A glutamate on the N-terminal helix of the chromophore lyase CpcS/CpeS 1, from Oscillatoriales, lay where all three binding loops of a designed nanobody converged.

Target sequence: MNIIDFFELSAGEWFSQRTIHNLVSGELQAGKSEVNVEILEKTDPTLINLCEQNQVDSSVTKLIGVKISWNGTNNKGQVKDVGSRMLIIIPNFDDLNQGQLLQNRGNGNSPKISGRYIMGSDDVLMLTTESEGLYVEERFWYLIPNLRLRTSVVNRPQGFSLASFCSEIRRVKS

Starting nanobody: QVQLQESGGGLVQAGGSLRLSCAASGNIFSKSAMGWYRQAPGKEREFVAAITRRGFTYYADSVKGRFTISRDNAKNTVYLQMNSLKPEDTAVYYCASLSYSYWGQGTQVTVSS

Co-folded model of the target and the binder:
Amino acid sequence: MNIIDFFELSAGEWFSQRTIHNLVSGELQAGKSEVNVEILEKTDPTLINLCEQNQVDSSVTKLIGVKISWNGTNNKGQVKDVGSRMLIIIPNFDDLNQGQLLQNRGNGNSPKISGRYIMGSDDVLMLTTESEGLYVEERFWYLIPNLRLRTSVVNRPQGFSLASFCSEIRRVKS
Amino acid sequence: QVQLQESGGGLVQAGGSLRLSCAASGNIFSKSAMGWYRQAPGKEREFVAAITRRGFTYYADSVKGRFTISRDNAKNTVYLQMNSLKPEDTAVYYCASLSYSYWGQGTQVTVSS
């Protein structure tokens, strides 16, 4: 699959369960969320604004805009976790298997977060982001269109700090 | 408000073929991956096949090589060609718009031995 197919399949509503391992302390946290994934129109004002903040002309650039929102809990149900993020996927010229990644966290208070994506031949999407010494690597793949798996690793200047594992099941309206 | 309508179900002998069709509203079809699911009596609904707008396909292992999903974007229609049918394929088959989470009413497929 290419990056366009990957994000087309990601659209809709999901139930997400996550475990988070603190690699320094050895602590385990668990969480669950309802997740909504929406493919944005290129005319979306928030998409245009994030592109402009990163010196990208959205009117002439091939891109995929994705809004991800979640509502759930972390810390074994004890702490609310509600938020959103926007991703903008910008393929390299003539290569859909890799390119630029732009993102924010909801309101755009950190508008210059950028990274890269690689769409592997094994149908695994890898996202990498580096900001202020923080390195994040995320991997996503489908077992079937209704079941998505995700891993992430966070590195800080002091070394590896967090690893997470997530399973996401597509919600079915009836 | 019928946004997805399956047709083409029925009774067929083992080894036979059926073609299911699903007509969709353009607003839930044109930017969505489309899928087929099935539910046998007393079982959970299971994934059968999916297709993206660009024609990338997925199949469940149980149907791979026997079933073919296709779509006609001009007609807002998705198809499931089912060949070499087995009694185990007996189920209600549902069409789905995956990006918008809409489901059809289902069509019955019965495969006799």

Nothing here was measured: the structures were predicted, and every effect on binding was judged from how a model scored the interface. Residues are numbered sequentially along each chain, not by an antibody scheme.

That glutamate, Glu8, formed hydrogen bonds with the nanobody's Ala33 in CDR1, Arg53 in CDR2 and Ser99 in CDR3. Near it the target offered acidic Asp5 and a nonpolar patch of Met1, Leu9 and Pro145, while its segment from Arg170 to Lys173 met CDR3 and the adjoining framework. All mutations were made in the nanobody, each trial starting from the incumbent, the best design so far.

The first trial combined Ser32→Arg with Ser99→Asp. Ser32 had only grazed target Glu8, whereas Ser99 had hydrogen-bonded to its backbone. The pair was computed to be strongly unfavorable. No reliable binding geometry emerged, so repulsion between Asp99 and the glutamate, or crowding by the arginine, remained conjecture.

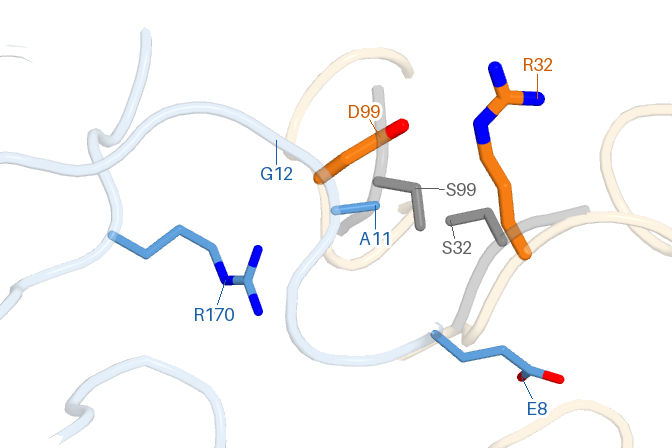
Ser32→Arg and Ser99→Asp near target Glu8, Ala11 and Arg170, with old side chains gray, new ones orange and target residues blue. Throughout, dashed lines are the polar contacts of just the one model drawn; some don't hold up in repeat predictions, and the text doesn't count them.

Thr52→Ser and Phe56→Ser came next, both in CDR2. Thr52 had hydrogen-bonded to target Asp5 and rested against Leu9, and Phe56 had covered Met1 and Asp5. The predicted effect was sharply negative, and the nanobody could not be placed with confidence. Stripping nonpolar surface from both positions may have loosened the fit against the helix.

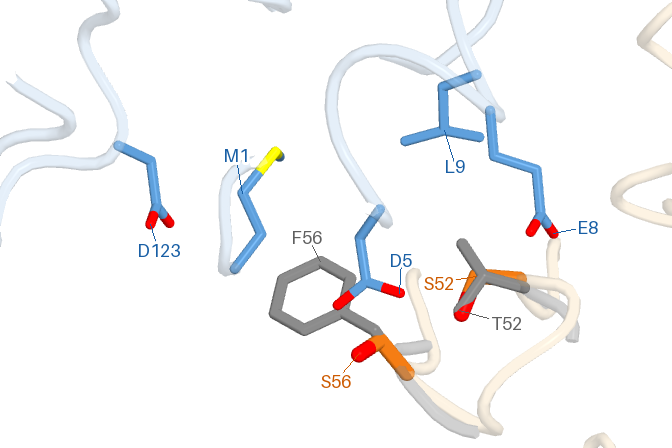
Thr52→Ser and Phe56→Ser, superimposed on the incumbent's pose, beside target Met1, Asp5 and Leu9.

In the third trial, Ser32→Gly removed the side chain brushing target Glu8, and Arg54→Tyr replaced a CDR2 residue lying against target Ile4. The variant was far inferior by the score. Its placement was too uncertain to show whether a looser loop or a bulky ring was responsible.

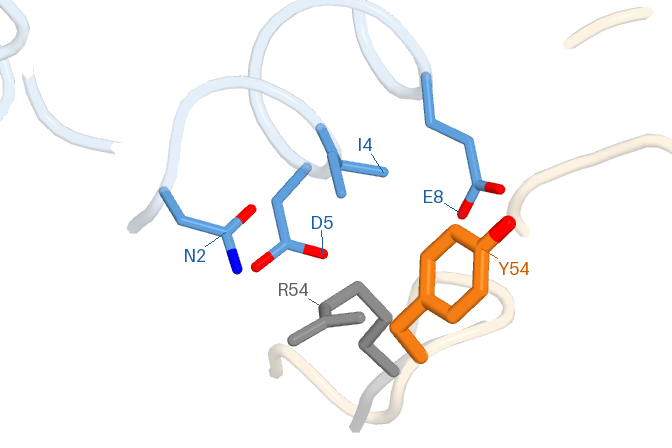
Arg54→Tyr beside target Ile4, Asp5 and Glu8.

Arg54→Ser was then paired with Tyr58→Ser in the same loop. The arginine had touched target Ile4, and the tyrosine had spanned Met1, Leu9 and Pro145. These mutations were predicted to boost binding, and both were carried forward. Ser54 hydrogen-bonded to target Asp5, Ser58 kept only the proline contact, and the nanobody's Ala33 and Thr52 settled against Glu8. Smaller side chains perhaps let the loops approach the helix more closely.

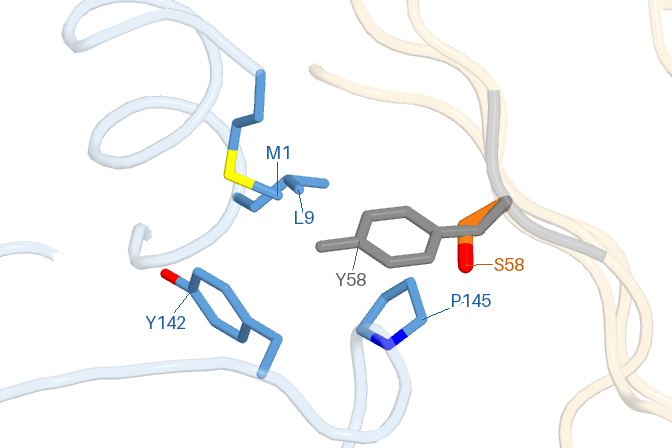
Tyr58→Ser with target Met1, Leu9 and Pro145.

The fifth trial introduced Arg53→Lys and Ser54→Lys. Arg53 had lain against target Glu8 and bonded to it through the backbone, while Ser54 had bonded to Asp5. The change was computed to be unfavorable. Lys53 preserved the arginine's contacts, but Lys54 scarcely reached the aspartate. Losing that hydrogen bond probably outweighed new ones between framework Trp103 and the backbone of target Val172 and Lys173.

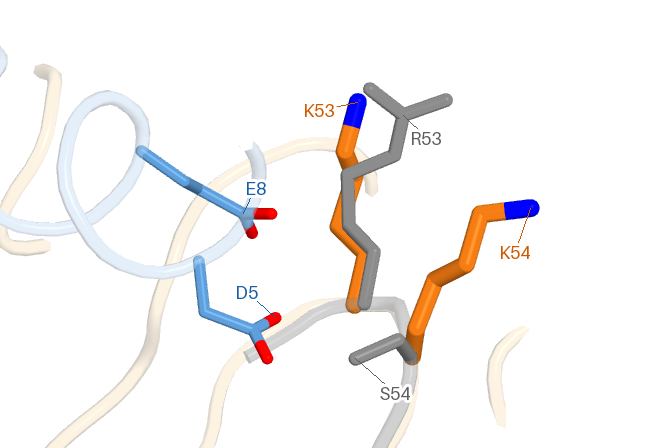
Arg53→Lys and Ser54→Lys beside target Asp5 and Glu8.

Thr52→His and Leu98→Phe altered two loops at once. Thr52 had nestled among target Asp5, Glu8 and Leu9, and Leu98 in CDR3 had met Arg170 through packing and a backbone hydrogen bond. Predicted binding diminished greatly, with no dependable pose. Either ring might have been too large for the space it inherited.

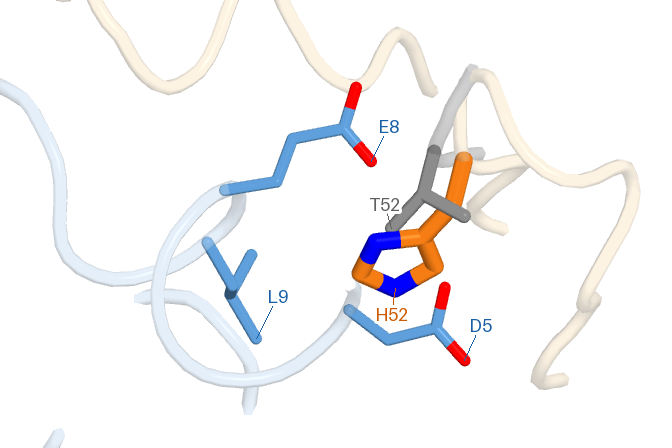
Thr52→His among target Asp5, Glu8 and Leu9.

Ser54→Ala and Phe56→Ile followed. The serine had bonded to target Asp5, and in this incumbent the phenylalanine had covered Met1, Asp5 and Leu9. By the score, the result was markedly inferior, and its contacts could not be trusted. Keeping position 56 hydrophobic was not enough in this pair, suggesting that the flat ring, the serine hydroxyl or both mattered.

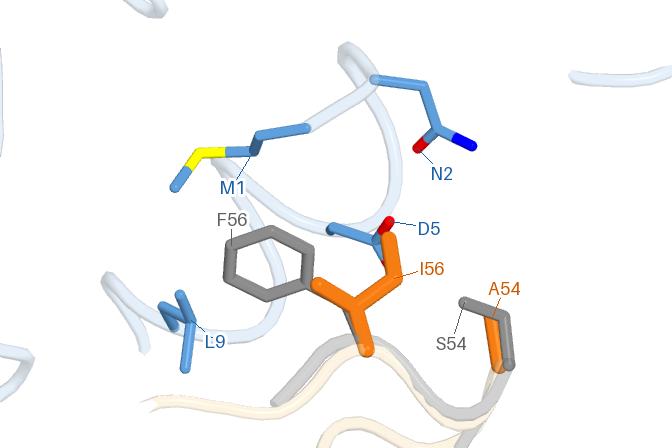
Ser54→Ala and Phe56→Ile, overlaid on the incumbent's pose, near target Met1, Asp5 and Leu9.

The eighth trial made Arg53→Thr, at the contact with target Glu8, and Phe56→Tyr, over Met1, Asp5 and Leu9. The predicted effect was about neutral, so the incumbent stayed. Thr53 added a hydrogen bond to Glu8, but Tyr56 no longer reached Leu9, and the nanobody's Ala33 and Thr52 lost their packing against the glutamate. Gains and losses may have cancelled.

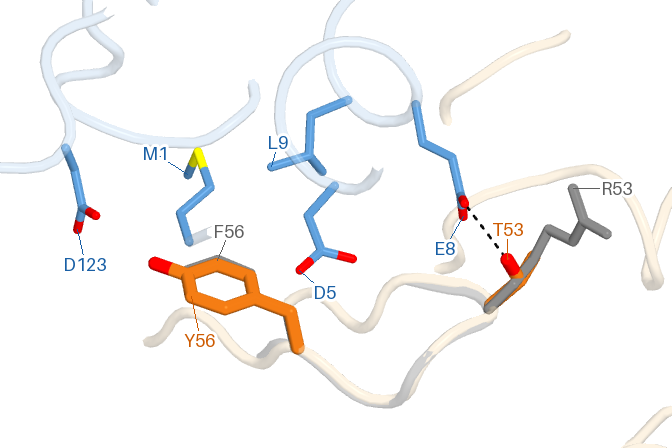
Arg53→Thr and Phe56→Tyr with target Met1, Asp5, Glu8 and Leu9.

Thr52→His was next combined with Arg53→Phe, replacing neighbors that had hydrogen-bonded to target Asp5 and Glu8, respectively. This was computed to be highly unfavorable, and no credible complex resulted. Both His52 variants had now fared alike, which suggested too little room for a ring against the helix, although the mutation was never tested alone.

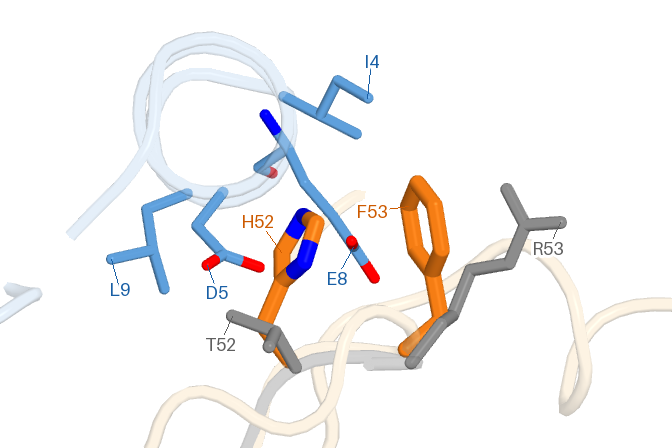
Thr52→His and Arg53→Phe, mapped onto the incumbent's pose, beside target Asp5, Glu8 and Leu9.

The tenth trial brought Ser58→Leu and, in CDR3, Ser101→His. Ser58 had rested on target Pro145, while Ser101 had merely skimmed Gly12, Glu13, Arg171 and Lys173. Together they were predicted to diminish binding. Leu58 reached target Leu9, and His101 bonded to the Arg171 backbone and leaned on Lys173. However, nanobody Ala50 lost its packing with Pro145, as did Leu98 with Arg170, so the new side chains may have displaced useful contacts.

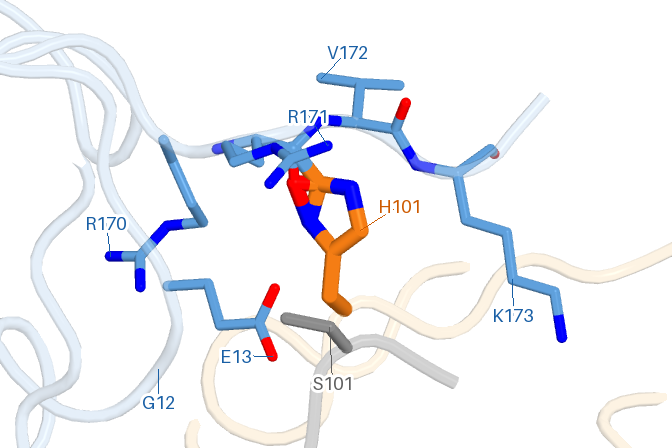
Ser101→His near target Gly12, Glu13, Arg171 and Lys173.

Lys31→Asp reversed the charge of a CDR1 residue that had formed a salt bridge with target Glu41, and Ser101→Asn enlarged the lightly engaged serine. The predicted effect was negative. Asn101 hydrogen-bonded to the backbone of target Arg171 and Lys173, but Asp31 put one carboxylate near another, a plausible source of repulsion.

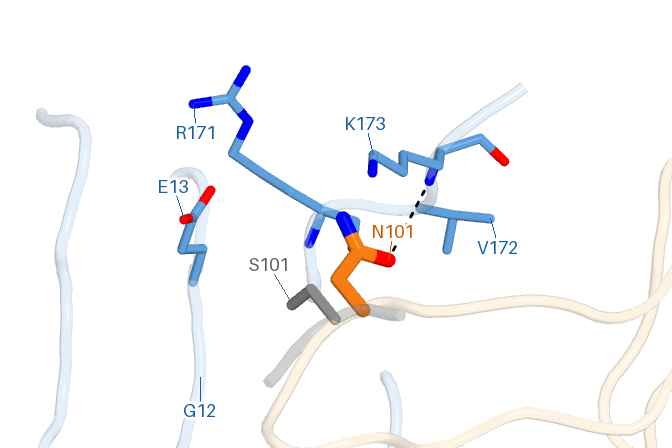
Ser101→Asn beside target Arg171, Val172 and Lys173.

In the twelfth trial, Ser58→Ile and Ser101→Gln replaced the serine on target Pro145 and the one skirting Lys173. The variant was superior by the score and became the incumbent. Ile58 bridged target Leu9 and Pro145, and Gln101 lay along Arg170, Val172 and Lys173. Nanobody Leu98 also gained contact with Pro145, and Ser99 with Ala11, though Ala50 and Thr52 each gave up some packing. Since leucine at 58 had reached the same partners, broader CDR3 packing seemed the likelier explanation, but neither mutation was isolated.

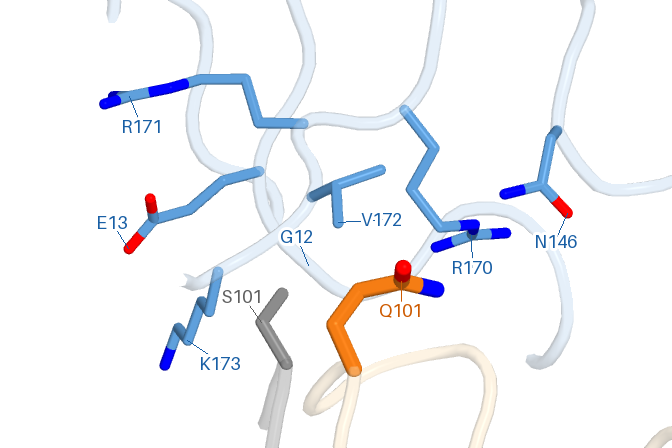
Ser101→Gln with target Arg170, Val172 and Lys173.

Arg53→Thr then reappeared, accompanied by Ser99→Arg. Arg53 had still engaged target Glu8, and Ser99 had sat against Ala11. The combination was computed to be favorable, and both mutations were kept. Thr53 again added a hydrogen bond to Glu8, Thr52 regained its packing there, and Arg99 maintained the Ala11 contact. A short hydroxyl-bearing side chain suited the carboxylate, but Thr53 had earlier been part of a neutral pair, so the benefit may have depended on Arg99 or on other surrounding residues.

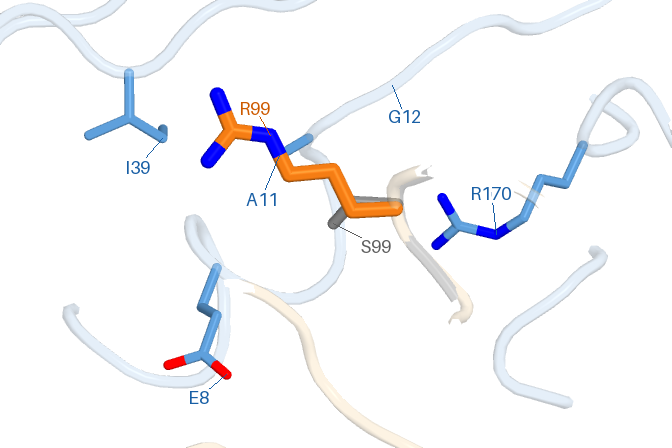
Ser99→Arg near target Glu8, Ala11, Ile39 and Arg170.

Thr52→Ser and Thr53→His exchanged the adjacent threonines, which between them had bonded to target Asp5 and Glu8 and touched Leu9. Binding was predicted to diminish. Ser52 kept the Asp5 bond but lost the packing, His53 retained only the backbone bond to Glu8, and Ile58 slipped off Leu9. A restored salt bridge from Lys31 to target Glu41 apparently could not offset the looser fit.

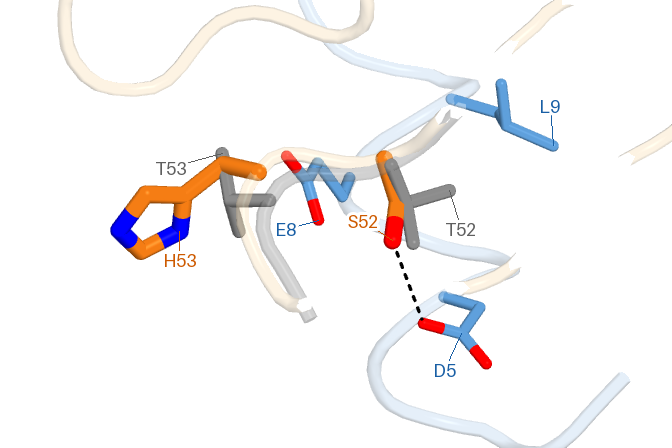
Thr52→Ser and Thr53→His beside target Asp5, Glu8 and Leu9.

The fifteenth trial tested Ile58→Tyr with Gln101→Asn. The isoleucine had joined target Leu9 and Pro145, and the glutamine had lined Arg170, Val172 and Lys173. The variant proved inferior by the score. Tyr58 additionally reached target Met1, Tyr142 and Ile144, while the shorter Asn101 bonded to the Lys173 backbone but lost Arg170. Thr52 also lost its packing with Glu8, yet with so much gained, the contacts did not clearly explain the result.

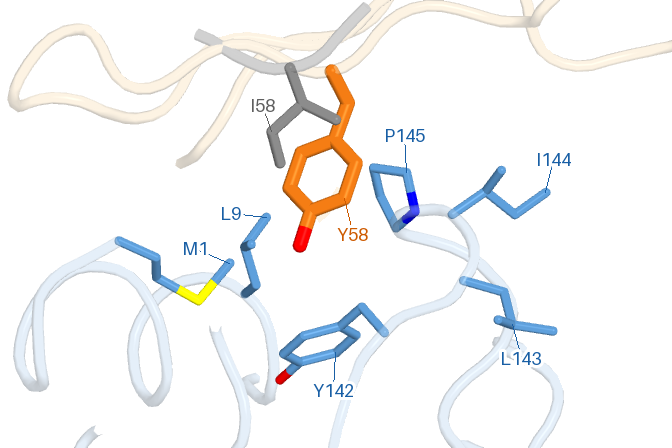
Ile58→Tyr among target Met1, Leu9, Tyr142, Ile144 and Pro145.

The best design overall came from the thirteenth trial and carried Arg53→Thr, Arg54→Ser, Tyr58→Ile, Ser99→Arg and Ser101→Gln. It was far superior to the start by the score, and its interface was predicted with confidence.

Final nanobody: QVQLQESGGGLVQAGGSLRLSCAASGNIFSKSAMGWYRQAPGKEREFVAAITTSGFTIYADSVKGRFTISRDNAKNTVYLQMNSLKPEDTAVYYCASLRYQYWGQGTQVTVSS

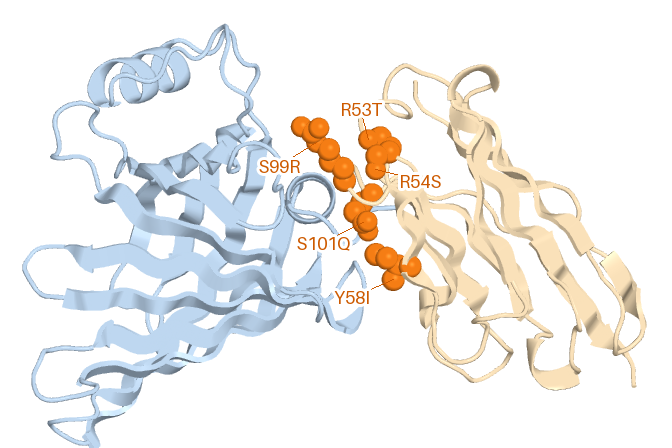
The final complex, with the target pale blue, the nanobody pale orange and side chains that differ from the start as orange spheres.

The predictions favored a binder that met the target's acidic helix with small hydroxyl-bearing residues: Thr52 and Ser54 for Asp5, and Thr53 for Glu8. They also favored an aromatic ring at 56 over target Met1, isoleucine at 58 across Leu9 and Pro145, and glutamine at 101 along Arg170, Val172 and Lys173, with arginine accommodated at 99. Retained nanobody residues completed the interface, with Ala33 bonding to Glu8, Tyr37 to Asn146 and Leu98 to Arg170, and Phe47 resting on Ile144 and Pro145.

Because mutations always came in pairs, the warnings were less certain for any single position. The disfavored variants included those with histidine or serine at 52, a nonaromatic residue at 56, lysine, alanine or tyrosine at 54, histidine or asparagine at 101, or aspartate at 31 or 99. Added contacts alone did not ensure better predicted binding, and the favored designs kept CDR2 fitted closely to the helix.